A nanobody against a bacterial DUF192 domain

A tyrosine on a loop just past a short helix is the landmark of this site on a bacterial DUF192 domain-containing protein. All the structures and binding effects described here come from computation, and none has been measured.

Target sequence: MNVAGIELEIELATTPEEHILGLMYRDRLGDNEGMLFVFPKEKHLSFWMKDTRIPLSIAFINADGRIVQIESMKPYSLDTHVSREKAKYALEMNDGWFKTHKVKEDDMVKIPLTSDDKKMTGNAR

Starting nanobody: QVQLQESGGGLVQPGGSLRLSCAASGSISDINLMGWYRQTPGNQRELVATIFSSGLSRYADSLKGRFTISRENAENTVYLQMNSLKPEDTAIYYCKYDKYDTRTDAEDYWGQGTQVTVSS

Folding the sequences together gives this model.
């Protein structure tokens, strides 16, 4: 996945259990490593930092690949971070990554295809 | 309400093995995360391992290779197989059940703990 001209090493979270687990219990994330959460349809997404020790920033992304919101999230916080617009994806990176690379709301990103995205588009019917 | 019944703790010699079990009952959610934590005196509870009903699991990095978490969904029971036990593994081991309705709505339930003592 490429963002701001940088090739990212991303893990995908595509199932409900992968969504819940996320980056919980991880000790570190490399400088250009992250996790892309993929949901079956656009909705208002809610994220927290339960059991998550790595300081993270999150970008909420709509189905068209537009970043609708970016927030910083504190380790272990149970505060919810809710997308103000409907989003289909969320990208978690180390805290400050988006600011450092001048990635802003309304920027466009290219979302890699996943097997769950292919299934959710109805191709398997 | 979820109730947890832990068993399998006890005294074991260094190099020995124990198998802990924790059975969950009550209002069991479709998506839940069960796991084991341990606590030594003067320290916070630390993760040992955790596992979803799907089998998706995660271990504390320091404990990989000696401990294995597994799950029997028909009984809502999780197991911790502890091999090659060392005196440093002496602790109270707690079962935890995390109920998830959504990513941000969770209720946590803890067992009463079972003592594991590794000593000659």

Residues are numbered sequentially along each chain, not by an antibody scheme. The target's helix runs from P16 to L21 and leads into the loop bearing Y25, while a second loop presents F47, W48, K50 and D51. In the starting model, the binder's CDR2 lies along the helix, its framework residues Y37 and L47 meet Y25, and its CDR3 covers the second loop. Every swap is made in the binder, on the running best, which changes only when a variant improves on it.

Round 1. F52W/T104G changes both sides of the interface. In CDR2, F52 packs against the target's E17, I20 and L21, and in CDR3, T104 rests on the target's S46, F47, W48 and T80. The pair is predicted to be harmful, and the model cannot place the variant reliably. Tryptophan may crowd the helix, or glycine may leave a gap and loosen CDR3, but the two effects cannot be separated.

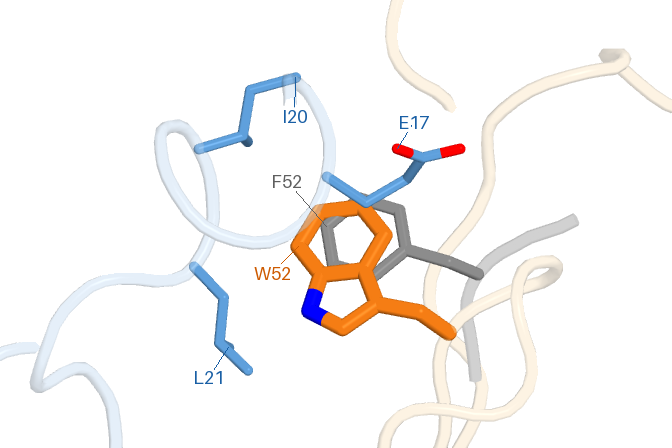
F52W beside the target's E17, I20 and L21, with the old side chain gray, the new one orange and target residues blue. Each close-up shows one of several predicted models, with close polar atoms joined by dashes; the text counts only contacts that most of the models share.

Round 2. R58G removes a CDR2 arginine that lies across the target's L21, Y25 and R26 and hydrogen-bonds to the backbone of G22 and M24. The swap is expected to reduce affinity. No trustworthy binding pose emerges. Glycine can neither pack nor reach those backbone groups, and that loss probably outweighs any relief from the like charge of R26.

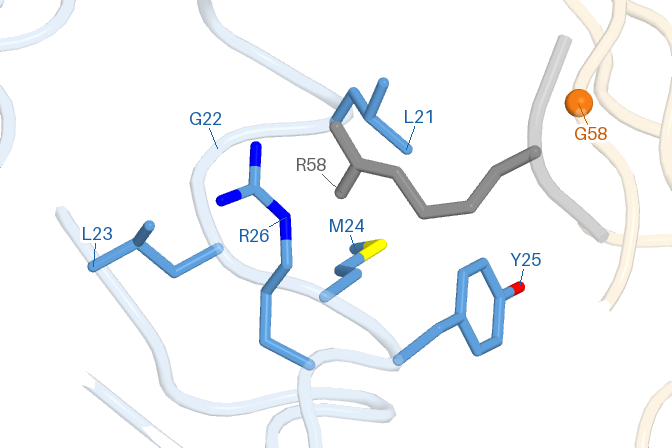
R58G and the target's L21 through R26.

Round 3. D98H/T104S alters two CDR3 residues. D98 forms a salt bridge with the target's K50, and T104 sits against the S46 to W48 stretch and T80. Together the swaps are predicted to be harmful, leaving the binder's placement uncertain. Histidine gives up the negative charge, and serine keeps a hydroxyl but loses a methyl group. Neither can be blamed individually.

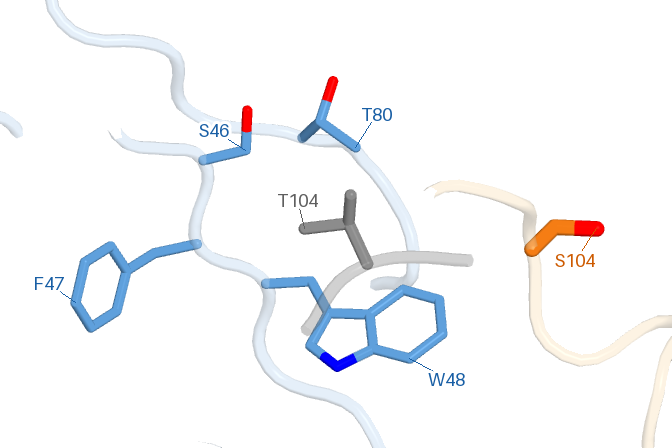
T104S, overlaid on the earlier design's pose, with the target's S46, F47, W48 and T80.

Round 4. D105E lengthens an acidic CDR3 side chain that only grazes the target's W48. The change is predicted to be harmless but no improvement, so it is not kept. E105 makes no lasting contact with the target, which probably explains why an extra methylene matters so little.

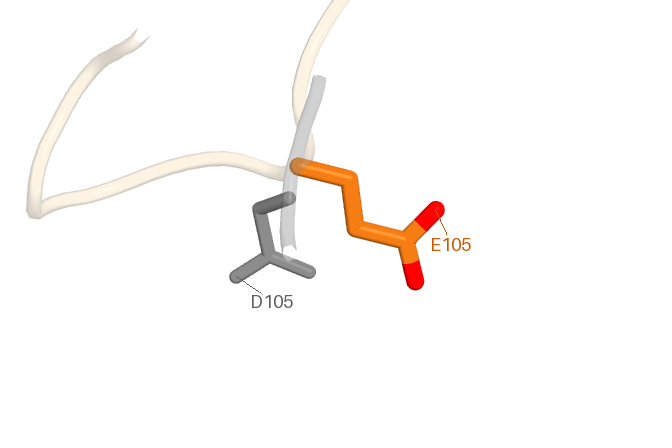
D105E, with no target residue near enough to draw.

Round 5. L56Y/T104L enlarges two side chains. L56 in CDR2 lies on the target's E17, E18 and L21, while T104 lies against the loop carrying W48. Affinity is expected to fall, and the variant finds no convincing pose. Either spot may be too tight for a larger residue.

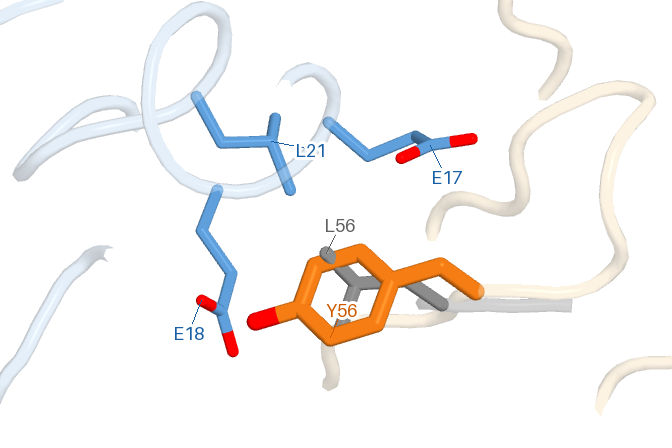
L56Y beside the target's E17, E18 and L21.

Round 6. T104I changes only the threonine nestled among the target's S46, F47, W48 and T80. This swap is predicted to be harmful by itself, and the binder no longer docks with any certainty. Isoleucine keeps threonine's branching but replaces its hydroxyl with an ethyl group. The spot therefore seems to suit a compact, partly polar residue, although the paired glycine, serine and leucine variants cannot confirm this.

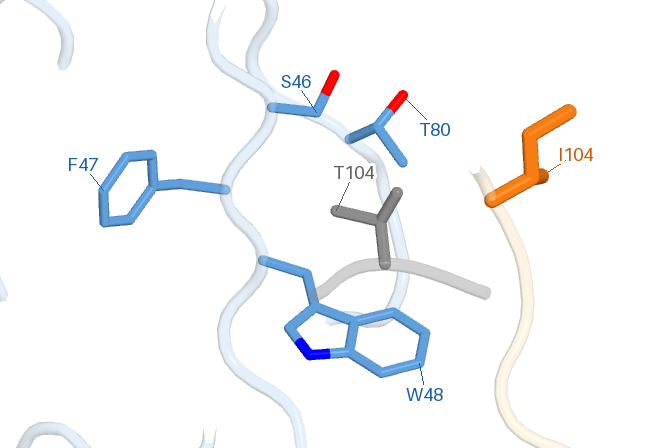
T104I, overlaid on the earlier design's pose, with the target's S46, F47, W48 and T80.

Round 7. L56Y/R58Q replaces two CDR2 residues that share the target's L21. L56 also touches E17 and E18, and R58 reaches the loop from G22 to R26. The combination is expected to reduce affinity, and its pose is unresolved. Glutamine can donate hydrogen bonds but may be too short to replace arginine. L56Y has again come with a partner, so its own effect is unknown.

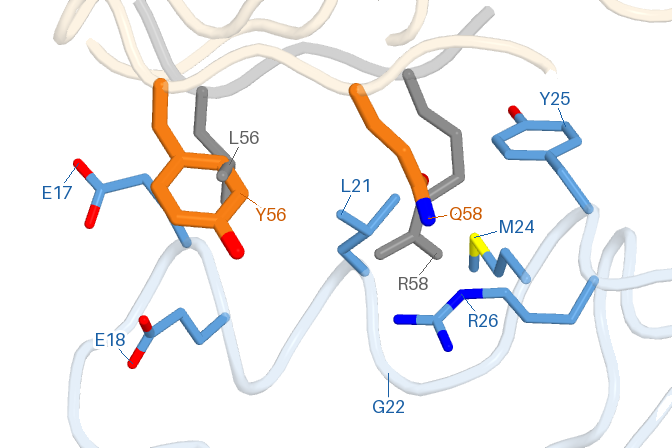
R58Q and L56Y with the target's E17, E18, L21, G22, M24, Y25 and R26.

Round 8. I31V/F52R trims a CDR1 residue that brushes the target's P16, E17 and I20, and replaces the ring lying on E17, I20 and L21. The pair is predicted to be harmful, with no dependable model of the complex. Arginine could in principle pair with E17, but it is probably a poor cover for I20 and L21. The valine's share is not isolated.

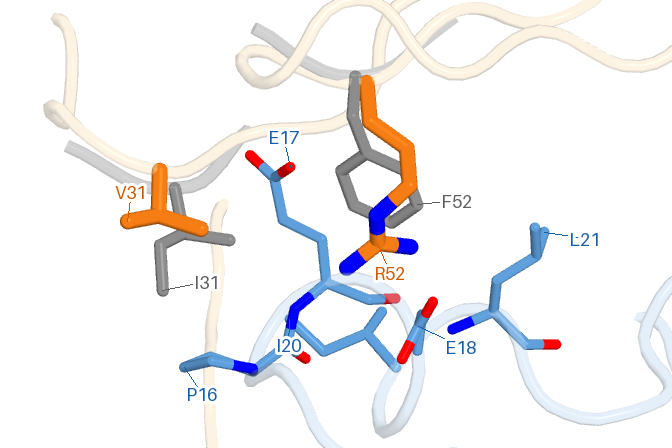
F52R and I31V, overlaid on the earlier design's pose, with the target's P16, E17, E18, I20 and L21.

Round 9. S53K/D98N changes two polar contacts: the hydrogen bond from S53 in CDR2 to the target's E17, and the salt bridge from D98 to the target's K50. The pair is expected to enhance affinity greatly and becomes the running best. K53 only skims E17, and N98 only skims K50. Elsewhere, the binder's Y37 gains packing on Y25, while its R103 packs on H19 and hydrogen-bonds to the backbone of S46. The added positive charge may suit the acidic helix, or the binder may simply seat better. The direct contacts do not explain the gain, and neither swap can claim it alone.

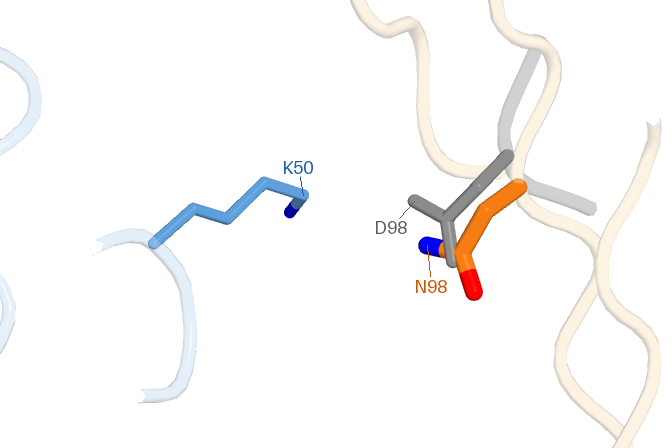
D98N beside the target's K50.

Round 10. F52Y adds a single hydroxyl to the ring that covers the target's E17, I20 and L21. It is predicted to be severely harmful, and the model loses its clear placement of the binder. The hydroxyl may have no room or no polar partner there. A snug, nonpolar fit would also be consistent with the earlier variants carrying tryptophan or arginine.

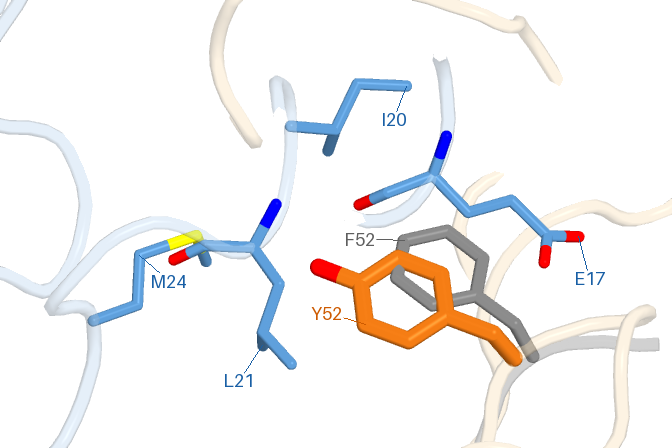
F52Y, overlaid on the earlier design's pose, with the target's E17, I20, L21 and M24.

Round 11. Y100D/R103F alters two CDR3 residues that touch the target's I20. R103 also packs on H19 and F47, hydrogen-bonds to the backbone of S46, and uses its own backbone to bond with W48. A large drop in affinity is expected. D100 has no stable contact, F103 keeps only I20, and the binder also loses the contacts of T104 with S46 and the packing of Y37 on Y25. Trading an aromatic ring for a charge beside I20 may be costly, but the phenylalanine could also be displacing the loop.

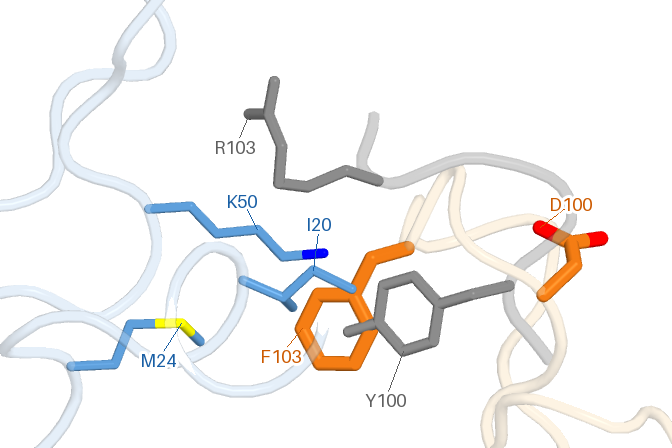
R103F and Y100D, with the old binder overlaid on the new pose, near the target's I20, M24 and K50.

Round 12. F52Y/R58V changes the ring on the target's helix and the arginine bonded to the backbone of its G22 and M24. The pair is predicted to be very harmful and yields no credible pose. Valine cannot make those bonds, but F52Y alone already carries a large predicted penalty, so little is learned about valine.

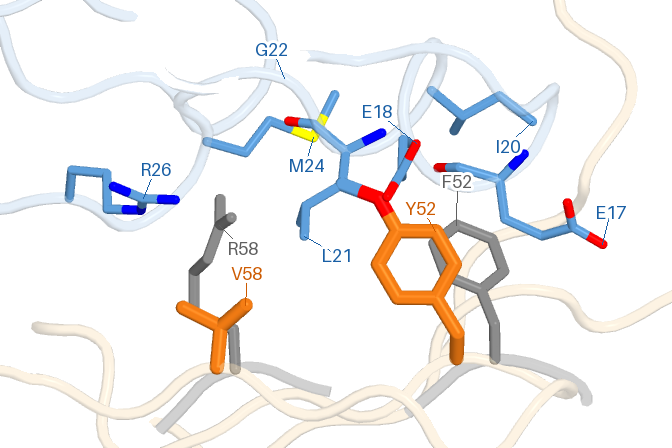
R58V and F52Y with the target's E17, E18, I20, L21, G22, M24 and R26.

Round 13. R58E reverses the charge of the residue that spans the target's L21 and Y25 and sits close to its positive R26. The swap is expected to reduce affinity. E58 does form a salt bridge with R26 and still touches Y25. However, the L21 contact and both bonds to the target backbone disappear, as does the packing of the binder's Y37 on Y25. As with glycine, the result suggests that arginine's reach and hydrogen-bond donors matter more than the nearby charge.

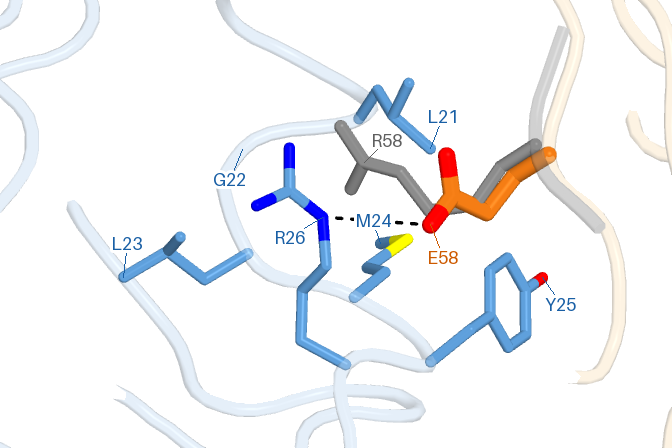
R58E and the target's L21 through R26.

Round 14. I31Y puts a large ring in CDR1, where isoleucine now makes only glancing contact with the target's I20. The swap is predicted to be harmless, with no clear gain, and is not carried forward. Y31 packs against P16, E17 and I20. There seems to be room at this edge of the site, but filling it earns little.

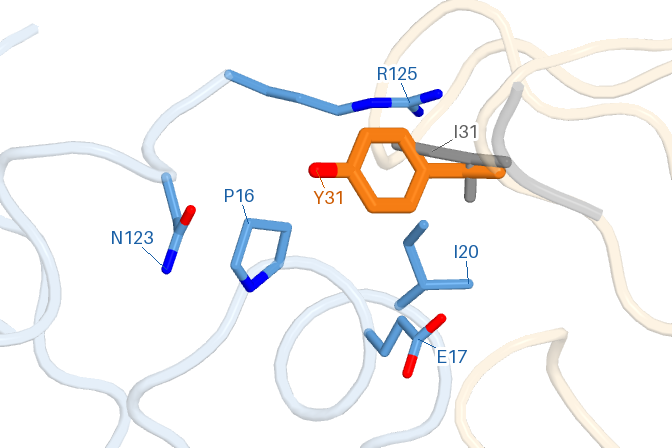
I31Y with the target's P16, E17, I20, N123 and R125.

Round 15. R103A cuts back the CDR3 side chain that lies on the target's H19, I20 and F47 and bonds to the backbone of S46. Affinity is expected to stay about the same, and the running best keeps its arginine. A103 retains only the hydrogen bond from its backbone to W48. That bond may be what counts, since it is missing in the round 11 variant, while the arginine side chain appears dispensable.

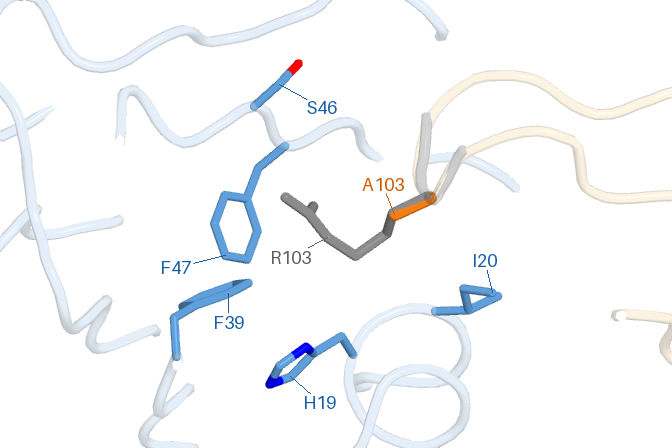
R103A with the target's H19, I20, F39, S46 and F47.

Round 16. L33A shortens a CDR1 residue that lightly touches the target's M24 and Y25. It is predicted to be helpful and joins the running best. A33 has no persistent target contact. The binder's D61 gains a contact with D27, while Y37's packing on Y25, K96's salt bridge with D51 and T104's hydrogen bond to S46 are lost. These shifts do not account for the benefit, though a smaller residue might ease crowding.

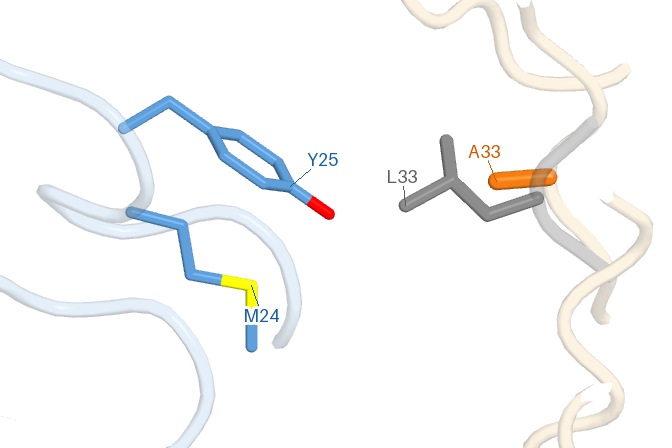
L33A beside the target's M24 and Y25.

Round 17. K53R/D105Y changes a CDR2 lysine whose backbone now hydrogen-bonds to the target's E17, along with the CDR3 aspartate at the fringe of W48. The pair is expected to reduce affinity sharply, and no reliable pose remains. Arginine preserves the charge, and position 105 tolerated glutamate, so the added bulk at one site or both is a possible cause. The old contacts do not settle which.

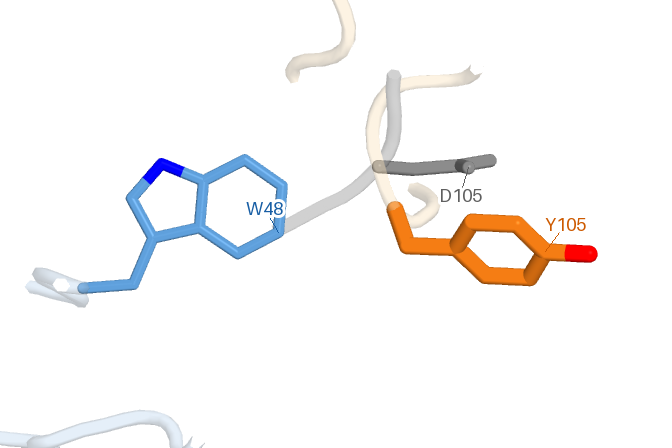
D105Y beside the target's W48.

Round 18. D101Y replaces a CDR3 aspartate that has no regular contact with the target. The swap is predicted to be helpful and is kept. Y101 makes no lasting contact either, but the binder's T104 regains its hydrogen bond to S46, and its D108 moves near the like-charged D51. The effect is presumably indirect, through the shape of CDR3 or the removal of a negative charge.

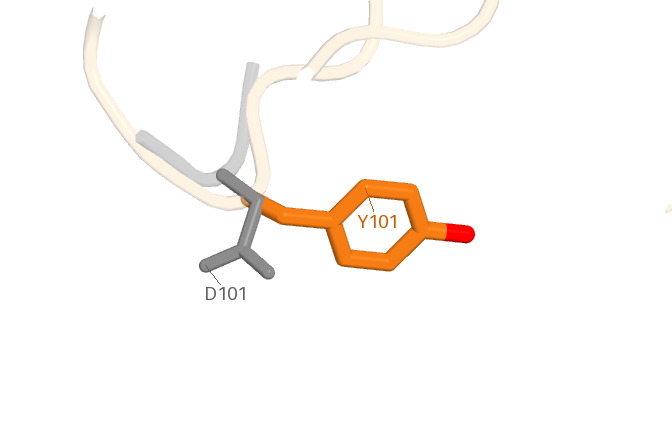
D101Y, with no target residue near enough to draw.

The best design overall carries L33A/S53K/D98N/D101Y. It has a confidently modelled interface and is predicted to bind far better than the starting nanobody.

Final sequence: QVQLQESGGGLVQPGGSLRLSCAASGSISDINAMGWYRQTPGNQRELVATIFKSGLSRYADSLKGRFTISRENAENTVYLQMNSLKPEDTAIYYCKYNKYYTRTDAEDYWGQGTQVTVSS

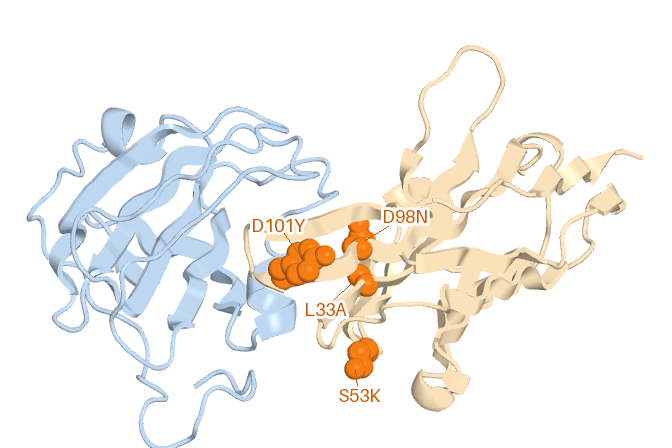
The whole final complex, with the target pale blue, the binder pale orange and the side chains that differ from the start as orange spheres.

Against this target, the predictions favor keeping three binder residues: a nonpolar phenylalanine at 52 over the target's I20 and L21, an arginine at 58 reaching the backbone of G22 and M24, and a compact threonine at 104 against S46 to W48. Around them, the modelled interface uses the binder's Y37, L47 and T50 to hold Y25, S54 to hydrogen-bond with E17, L56 and Y100 to cover the helix, A106 to meet W48, and D108 to pair with K50. Position 103 seems to need its backbone bond to W48 more than its side chain.

The predicted gains come from the margins, with alanine at 33, tyrosine at 101, and lysine at 53 together with asparagine at 98. Tyrosine at 31 and glutamate at 105 are tolerated without benefit. The predictions argue against a hydroxyl on the ring at 52, a larger greasy residue at 104, and giving up the arginine at 58, even for a salt bridge with the target's R26.